The target is a salmonid fish protein containing a rapsyn myristoylation/linker region N-terminal domain, and the sequence used here may be only part of it. The binder is a nanobody of 121 residues.

Target sequence: MGQDQTKQQVEKGLKLYQANQTDKALHVWTKVLEKTSDPGGKFRVLGCLITAHSEMGKYKEMLKVKQRERESPCQIH

Starting nanobody: EVQLVESGGGLVQAGGFLRLSCELRGSTLSNYAMAWFRQAPGKEREFVAGMLRFTLYNEFVKGRFTISRDNAKSTVYLQMSSLKPEDTAIYFCARIRIPIDSGFDELFDYWGRGTQVTVSS

The site is a helical surface of the target, with hydrophobic residues such as Leu14, Trp29 and Phe43 alongside charged ones such as Arg44. The nanobody meets it mainly through its loops CDR1, CDR2 and CDR3. Numbering runs sequentially along each chain and follows no antibody scheme.

Every structure and effect here comes from comparing computer predictions, and nothing is measured. All mutations are in the binder, and each mutant is compared with the baseline, the best design so far.

## Positions 101 and 104

In CDR3, Asp101 sits near the like charge of target Glu55, and Phe104 rests on target Gln18. Would you expect aspartate 101 to histidine, with phenylalanine 104 to leucine, to loosen the binder's hold?

No, the predicted hold is about the same, and the baseline stays. His101 packs on target Thr51 and Glu55, while Leu104 makes no steady contact. Binder Ile100 also gains contacts as Pro99 loses target Tyr17, so gains and losses may cancel.

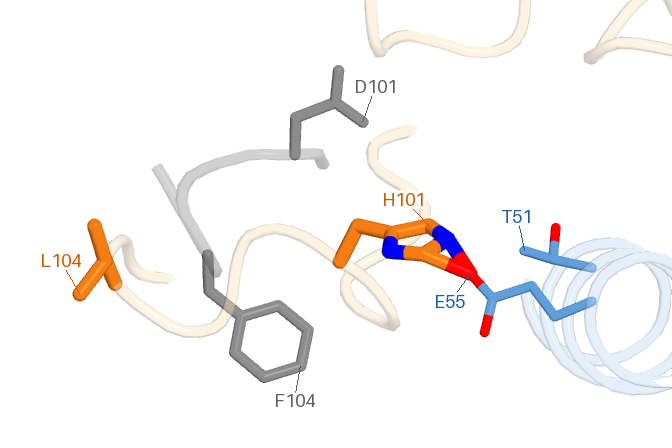
Aspartate 101 to histidine and phenylalanine 104 to leucine near target Thr51 and Glu55, with old side chains gray, new ones orange and target residues blue. Only one of the repeated predictions is pictured each time, with dashes for its possible hydrogen bonds; some don't hold up in repeat predictions, and the text doesn't count them.

## Position 51

Met51 in CDR2 only grazes target Phe43. Is methionine 51 to tryptophan deleterious to binding?

No, it is predicted to be neutral, and Met51 stays. The mutant cannot be placed reliably on the target, however, so this is weak evidence that the bulky ring fits.

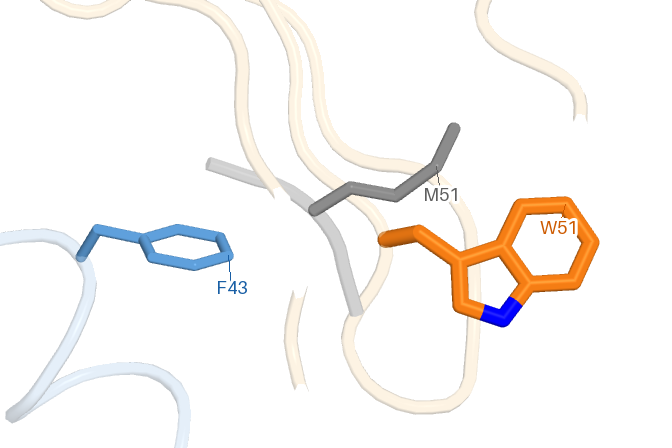
Methionine 51 to tryptophan, with target Phe43.

## Position 50

Gly50 in CDR2 also brushes target Phe43. Does the glycine 50 to arginine mutant bind more tightly than the baseline?

No, predicted binding is weaker, and the binder's placement becomes uncertain. There may be no room beside the aromatic ring for a long, charged side chain.

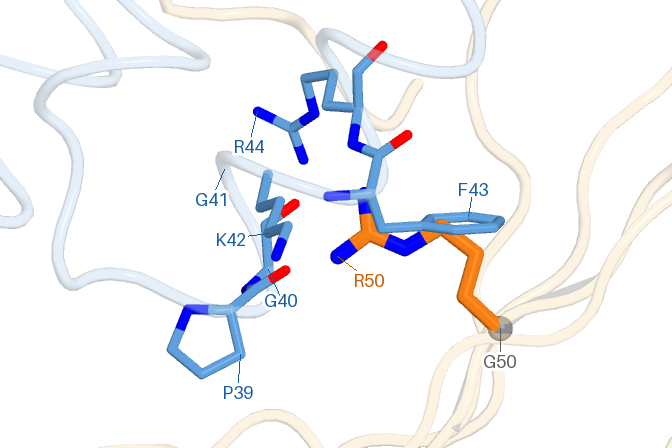
Glycine 50 to arginine, overlaid on the baseline pose beside target Pro39 through Arg44.

## Position 56

Leu56 in CDR2 lies against target Lys42 and Phe43. True or false: leucine 56 to threonine changes binding very little.

False; predicted binding deteriorates, and no dependable pose emerges. Threonine is shorter and more polar, so it probably covers less of the phenyl ring and the lysine's hydrocarbon stem.

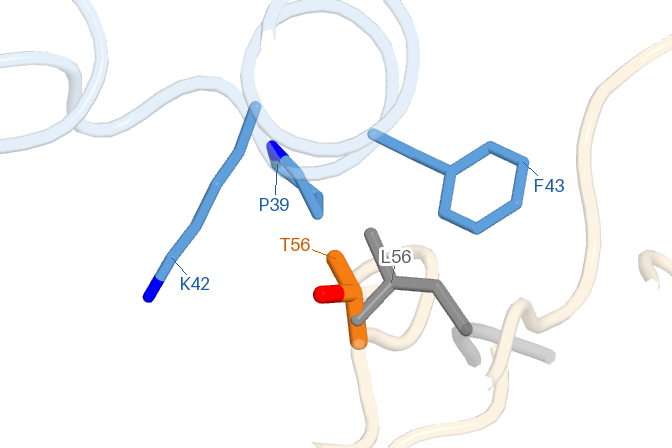
Leucine 56 to threonine, with target Pro39, Lys42 and Phe43.

## Positions 50 and 97

Gly50 skims target Phe43, while Arg97 in CDR3 forms a salt bridge with target Glu11 and packs on Leu14. Is the mutant with glycine 50 to proline and arginine 97 to serine predicted to be the better binder?

No, it is predicted to be worse, with an uncertain pose. Proline could distort the backbone, and serine is probably too short to reach either of arginine's partners. The two effects cannot be separated.

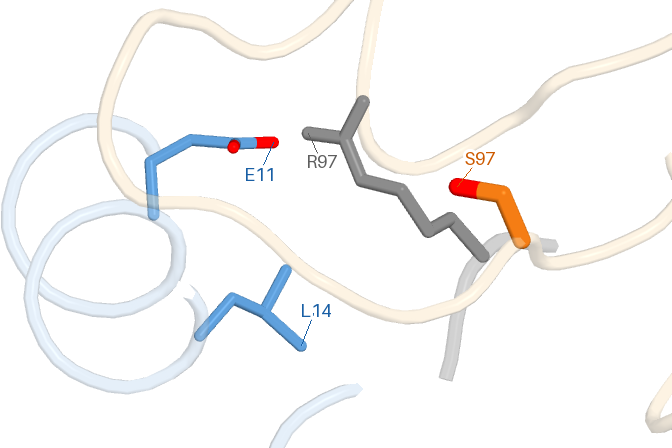
Arginine 97 to serine, overlaid on the baseline pose with target Glu11 and Leu14.

## Position 32

Tyr32 in CDR1 has no steady contact with the target. Would you expect tyrosine 32 to arginine to loosen the hold?

No, it tightens the predicted hold greatly, and this mutant becomes the baseline. Arg32 makes no steady contact either, and binder Ile98 loses target Cys48. The contacts do not explain the gain, though an indirect effect on loop shape is possible.

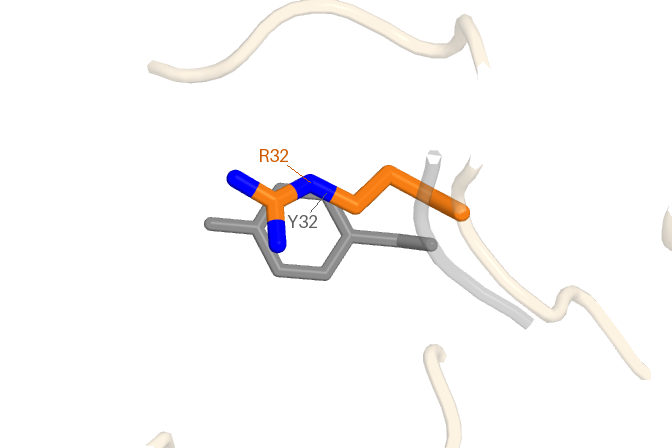
Tyrosine 32 to arginine, with no target residue close enough to draw.

## Positions 35 and 109

Ala35 in CDR1 packs on target Phe43, and Asp109 in CDR3 forms a salt bridge with target Arg44. Is alanine 35 to valine, with aspartate 109 to glutamate, deleterious?

Yes, it is predicted to be severely deleterious, and the pose becomes unreliable. Each side chain grows. Valine may crowd the ring, or glutamate may carry the same charge too far for a good salt bridge.

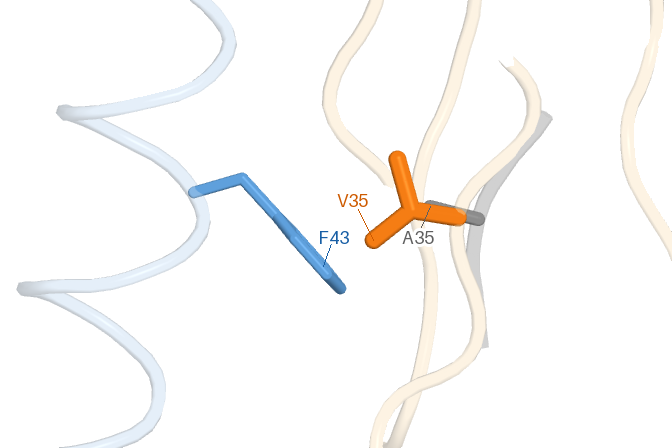
Alanine 35 to valine, overlaid on the baseline pose with target Phe43.

## Position 98

Ile98 in CDR3 sits against target Gly47. Does the isoleucine 98 to valine mutant bind more tightly than the baseline?

Yes, it is predicted to bind more tightly and becomes the new baseline. Val98 touches both Gly47 and Thr51 of the target. With one carbon fewer, it may fit more easily against the helix, where glycine leaves the backbone exposed.

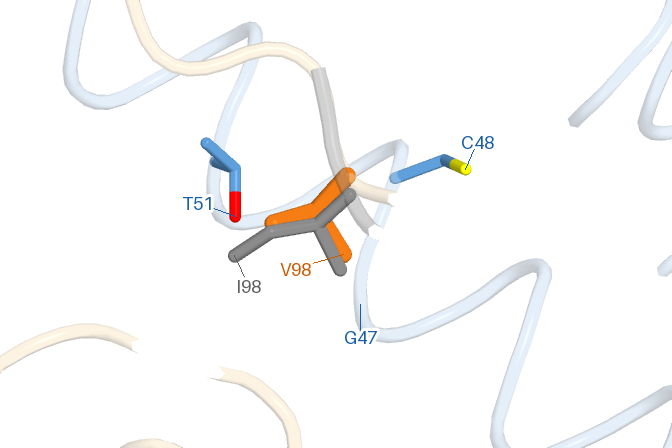
Isoleucine 98 to valine, with target Gly47, Cys48 and Thr51.

## Position 52

Leu52 in CDR2 lightly touches target Phe43, Gly47 and Thr51. True or false: leucine 52 to valine changes binding very little.

False; predicted binding deteriorates sharply, and the binder has no reliable placement. Such light contacts hardly account for the loss. Leucine may fill space between the loops or support a CDR2 shape that the shorter valine cannot.

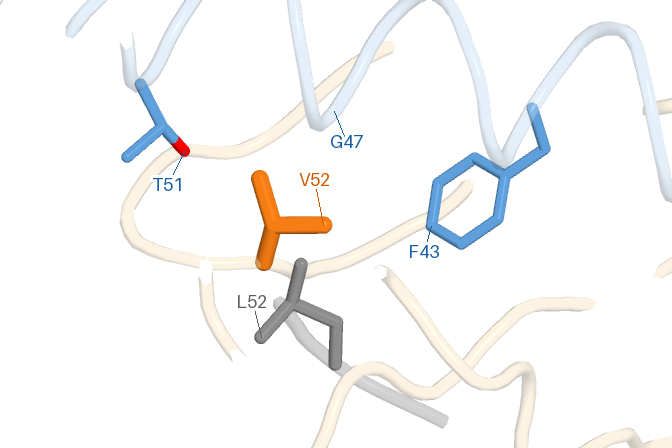
Leucine 52 to valine, with target Phe43, Gly47 and Thr51.

## Position 33

Ala33 in CDR1 rests on target Phe43. Is the alanine 33 to leucine mutant predicted to be the better binder?

No, it is predicted to be worse. Leu33 keeps Phe43 and reaches target Gly47, but binder Phe54 and Val98 both lose Gly47, and binder Ile96 loses Phe43. The larger side chain seems to gain its contact by displacing its neighbors.

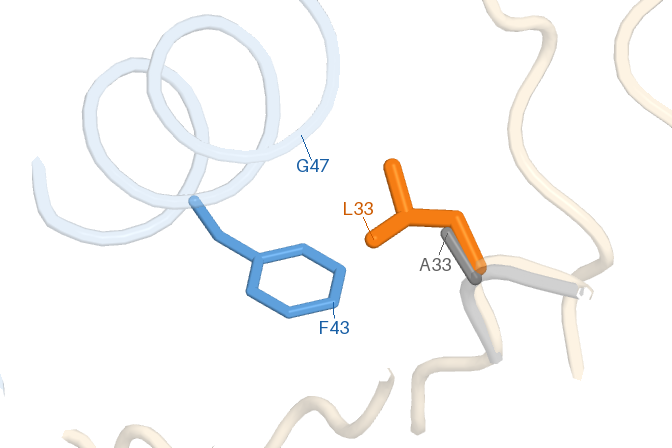
Alanine 33 to leucine, with target Phe43 and Gly47.

## Positions 53 and 97

Arg53 in CDR2 now only brushes target Ile50 and Ser54, while Arg97 holds target Glu11 and Leu14. Would you expect arginine 53 to serine, with arginine 97 to valine, to loosen the hold?

No, the predicted hold tightens, and both mutations join the baseline. Ser53 grazes Ile50. Val97 gives up the salt bridge but keeps Leu14, which binder Leu107 now touches too. Better hydrophobic packing may help, as may removing positive charge near target Lys58, so neither mutation can take the credit alone.

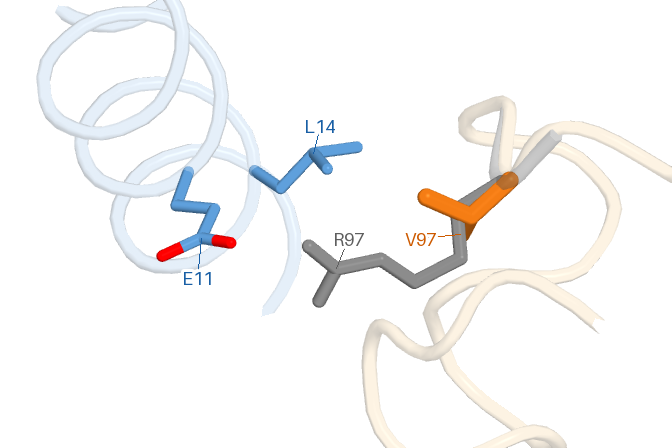
Arginine 97 to valine, with target Glu11 and Leu14.

## Position 98 again

Val98 contacts target Gly47 and Thr51. Is valine 98 to leucine deleterious?

Yes, it is deleterious in the prediction. Leu98 keeps Gly47 and trades Thr51 for Cys48. Binder Val97 gains a backbone hydrogen bond to target Arg44 but leaves Leu14, and Pro99 loses target Ala52. The longer side chain appears to shift the loop out of its better fit.

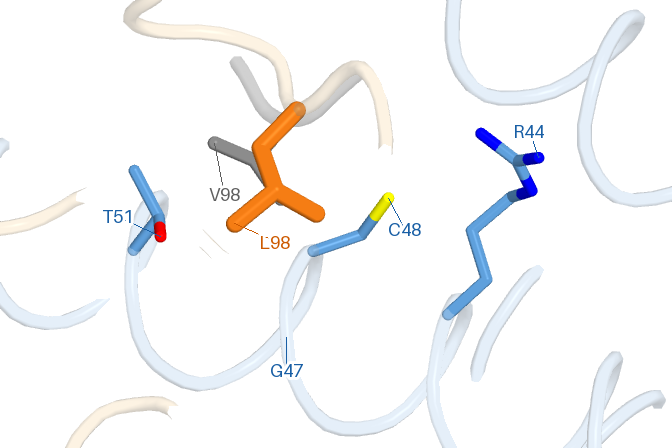
Valine 98 to leucine, with target Arg44, Gly47, Cys48 and Thr51.

## Positions 97 and 98

Val97 packs on target Leu14, and Val98 on target Gly47 and Thr51. Does a mutant with valine 97 to arginine and valine 98 to isoleucine, both starting residues, bind more tightly than the baseline?

No, predicted binding is weaker. Arg97 regains the Glu11 salt bridge and Ile98 keeps both of valine's contacts, but binder Leu107 loses Leu14. Isoleucine has already fared worse than valine at 98, so arginine need not be the cause. The salt bridge is evidently not enough to compensate.

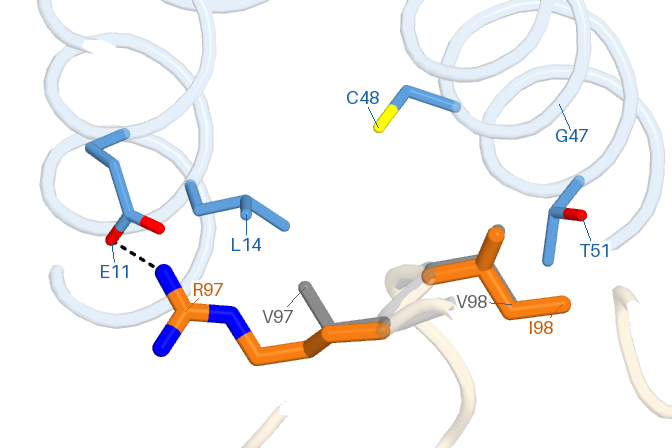
Valine 97 to arginine and valine 98 to isoleucine, with target Glu11, Leu14, Gly47, Cys48 and Thr51.

## Positions 50 and 109

Gly50 lies at the edge of target Phe43, and Asp109 pairs with target Arg44. True or false: glycine 50 to alanine, with aspartate 109 to glutamine, changes binding very little.

False; predicted binding falls steeply, with no trustworthy pose. Glutamine lacks the charge for a salt bridge, and even a methyl group may crowd position 50. Either mutation could be responsible.

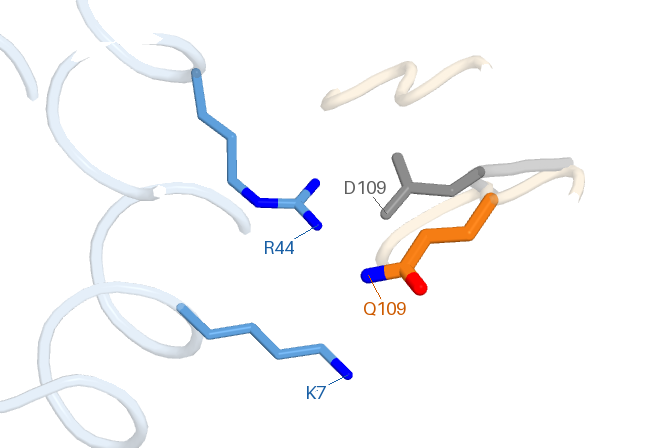
Aspartate 109 to glutamine, overlaid on the baseline pose with target Lys7 and Arg44.

## Positions 54 and 97

Phe54 in CDR2 spans target Phe43, Leu46, Gly47 and Ile50, while Val97 touches target Leu14. Is the mutant with phenylalanine 54 to valine and valine 97 to tyrosine predicted to be the better binder?

No, it is predicted to be far worse, and it docks differently. Val54 merely skims target Ile50 and Tyr59, and Tyr97 makes a backbone hydrogen bond to target Arg44. Losing the ring's broad hydrophobic contact is a plausible cause, although tyrosine's bulk may contribute.

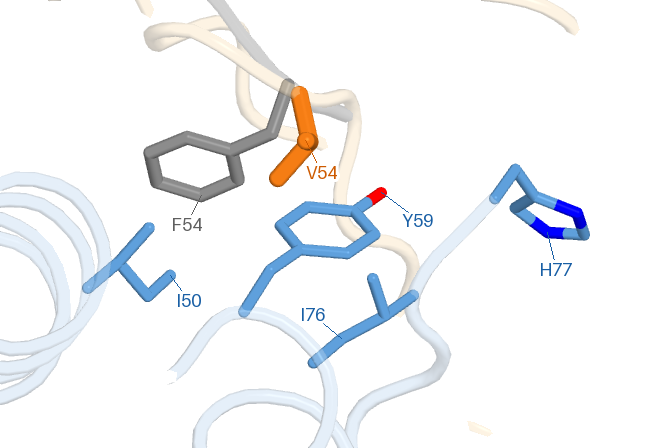
Phenylalanine 54 to valine, with target Ile50, Tyr59, Ile76 and His77.

## Position 99

Pro99 in CDR3 nestles among target Tyr17, Trp29, Cys48, Thr51 and Ala52. Would you expect proline 99 to leucine to loosen the hold?

Yes, the predicted hold loosens. Leu99 retains only Tyr17 and Thr51. Binder Val97 again swaps Leu14 for a backbone bond to Arg44, and Val98 moves from Thr51 to Cys48. Proline's compact ring probably both fits this pocket and steadies the loop.

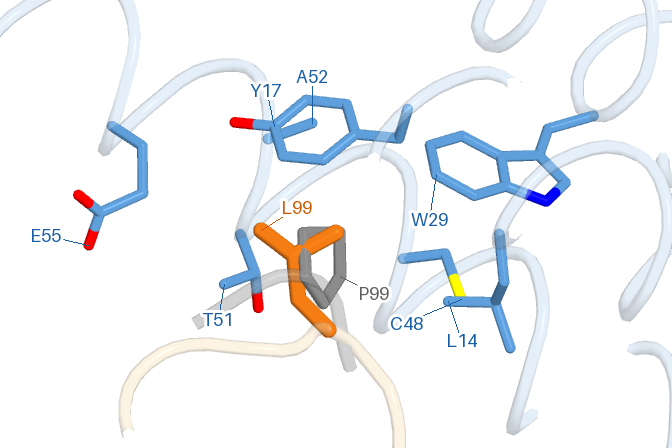
Proline 99 to leucine, with target residues including Tyr17, Trp29, Cys48, Thr51 and Ala52.

## Position 56 again

Leu56 still covers target Lys42 and Phe43. Is leucine 56 to methionine deleterious?

No, it is predicted to be neutral, and leucine stays. Met56 keeps both contacts and adds target Pro39. Set beside the threonine result, this suggests that the position needs a fairly long hydrophobic side chain, with some freedom in shape.

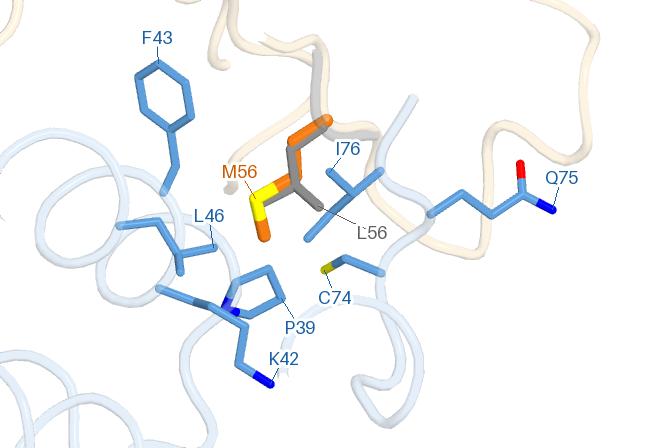
Leucine 56 to methionine, with target residues including Pro39, Lys42, Phe43 and Leu46.

## Position 107

Leu107 in CDR3 packs on target Leu14. Does the leucine 107 to isoleucine mutant bind more tightly than the baseline?

No, predicted binding is essentially unchanged, so the baseline stands. Ile107 keeps Leu14 and adds target Lys15, while binder Val98 gains target Cys48 and Phe104 gains target Tyr17. Either isomer seems to cover Leu14 adequately, and the extra contacts bring no clear benefit.

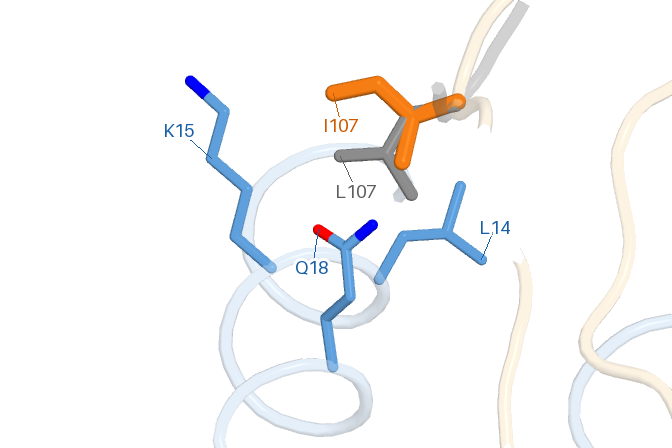
Leucine 107 to isoleucine, with target Leu14, Lys15 and Gln18.

## What the target wants

The best design carries tyrosine 32 to arginine, arginine 53 to serine, arginine 97 to valine and isoleucine 98 to valine. It is predicted to bind far better than the starting nanobody, with a confidently modelled interface.

Final nanobody: EVQLVESGGGLVQAGGFLRLSCELRGSTLSNRAMAWFRQAPGKEREFVAGMLSFTLYNEFVKGRFTISRDNAKSTVYLQMSSLKPEDTAIYFCARIVVPIDSGFDELFDYWGRGTQVTVSS

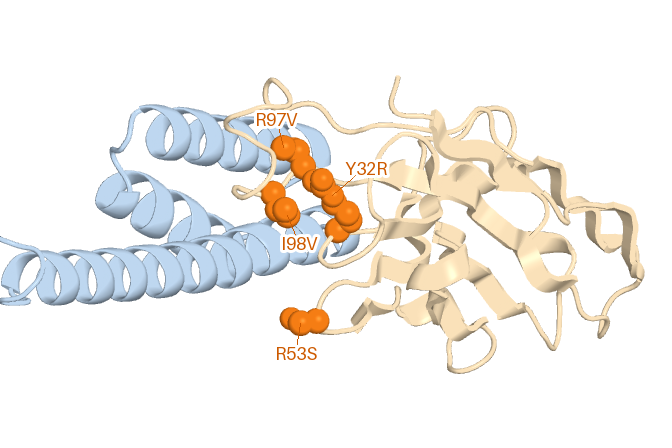
The final complex, with the target pale blue, the binder pale orange and the side chains that differ from the start as orange spheres.

The predictions favor a close hydrophobic fit around target Phe43. The binder supplies small residues at Ala33, Gly50 and Ala35, aromatic rings at Phe54 and framework Phe47, and aliphatic side chains at Ile96 and position 56, where leucine or methionine serves. Leu52, against target Gly47, is best kept.

In CDR3, they favor valine at 98 against target Gly47 and Thr51, and proline at 99 in the pocket by target Tyr17 and Trp29. Val97 and either leucine or isoleucine at 107 cover target Leu14. The salt bridge to target Glu11 appears dispensable, whereas the one from Asp109 to target Arg44 looks worth keeping, although Asp109, like Ala35, is only ever changed in double mutants. Arg32 is strongly favored for reasons the contacts do not reveal.

The predictions argue against adding bulk at 33, 50 or 98, shortening 52 or 56, replacing Pro99 and, less certainly, giving up the ring at 54. They also warn against judging a mutation by its own new contacts, since these can come at the expense of its neighbors.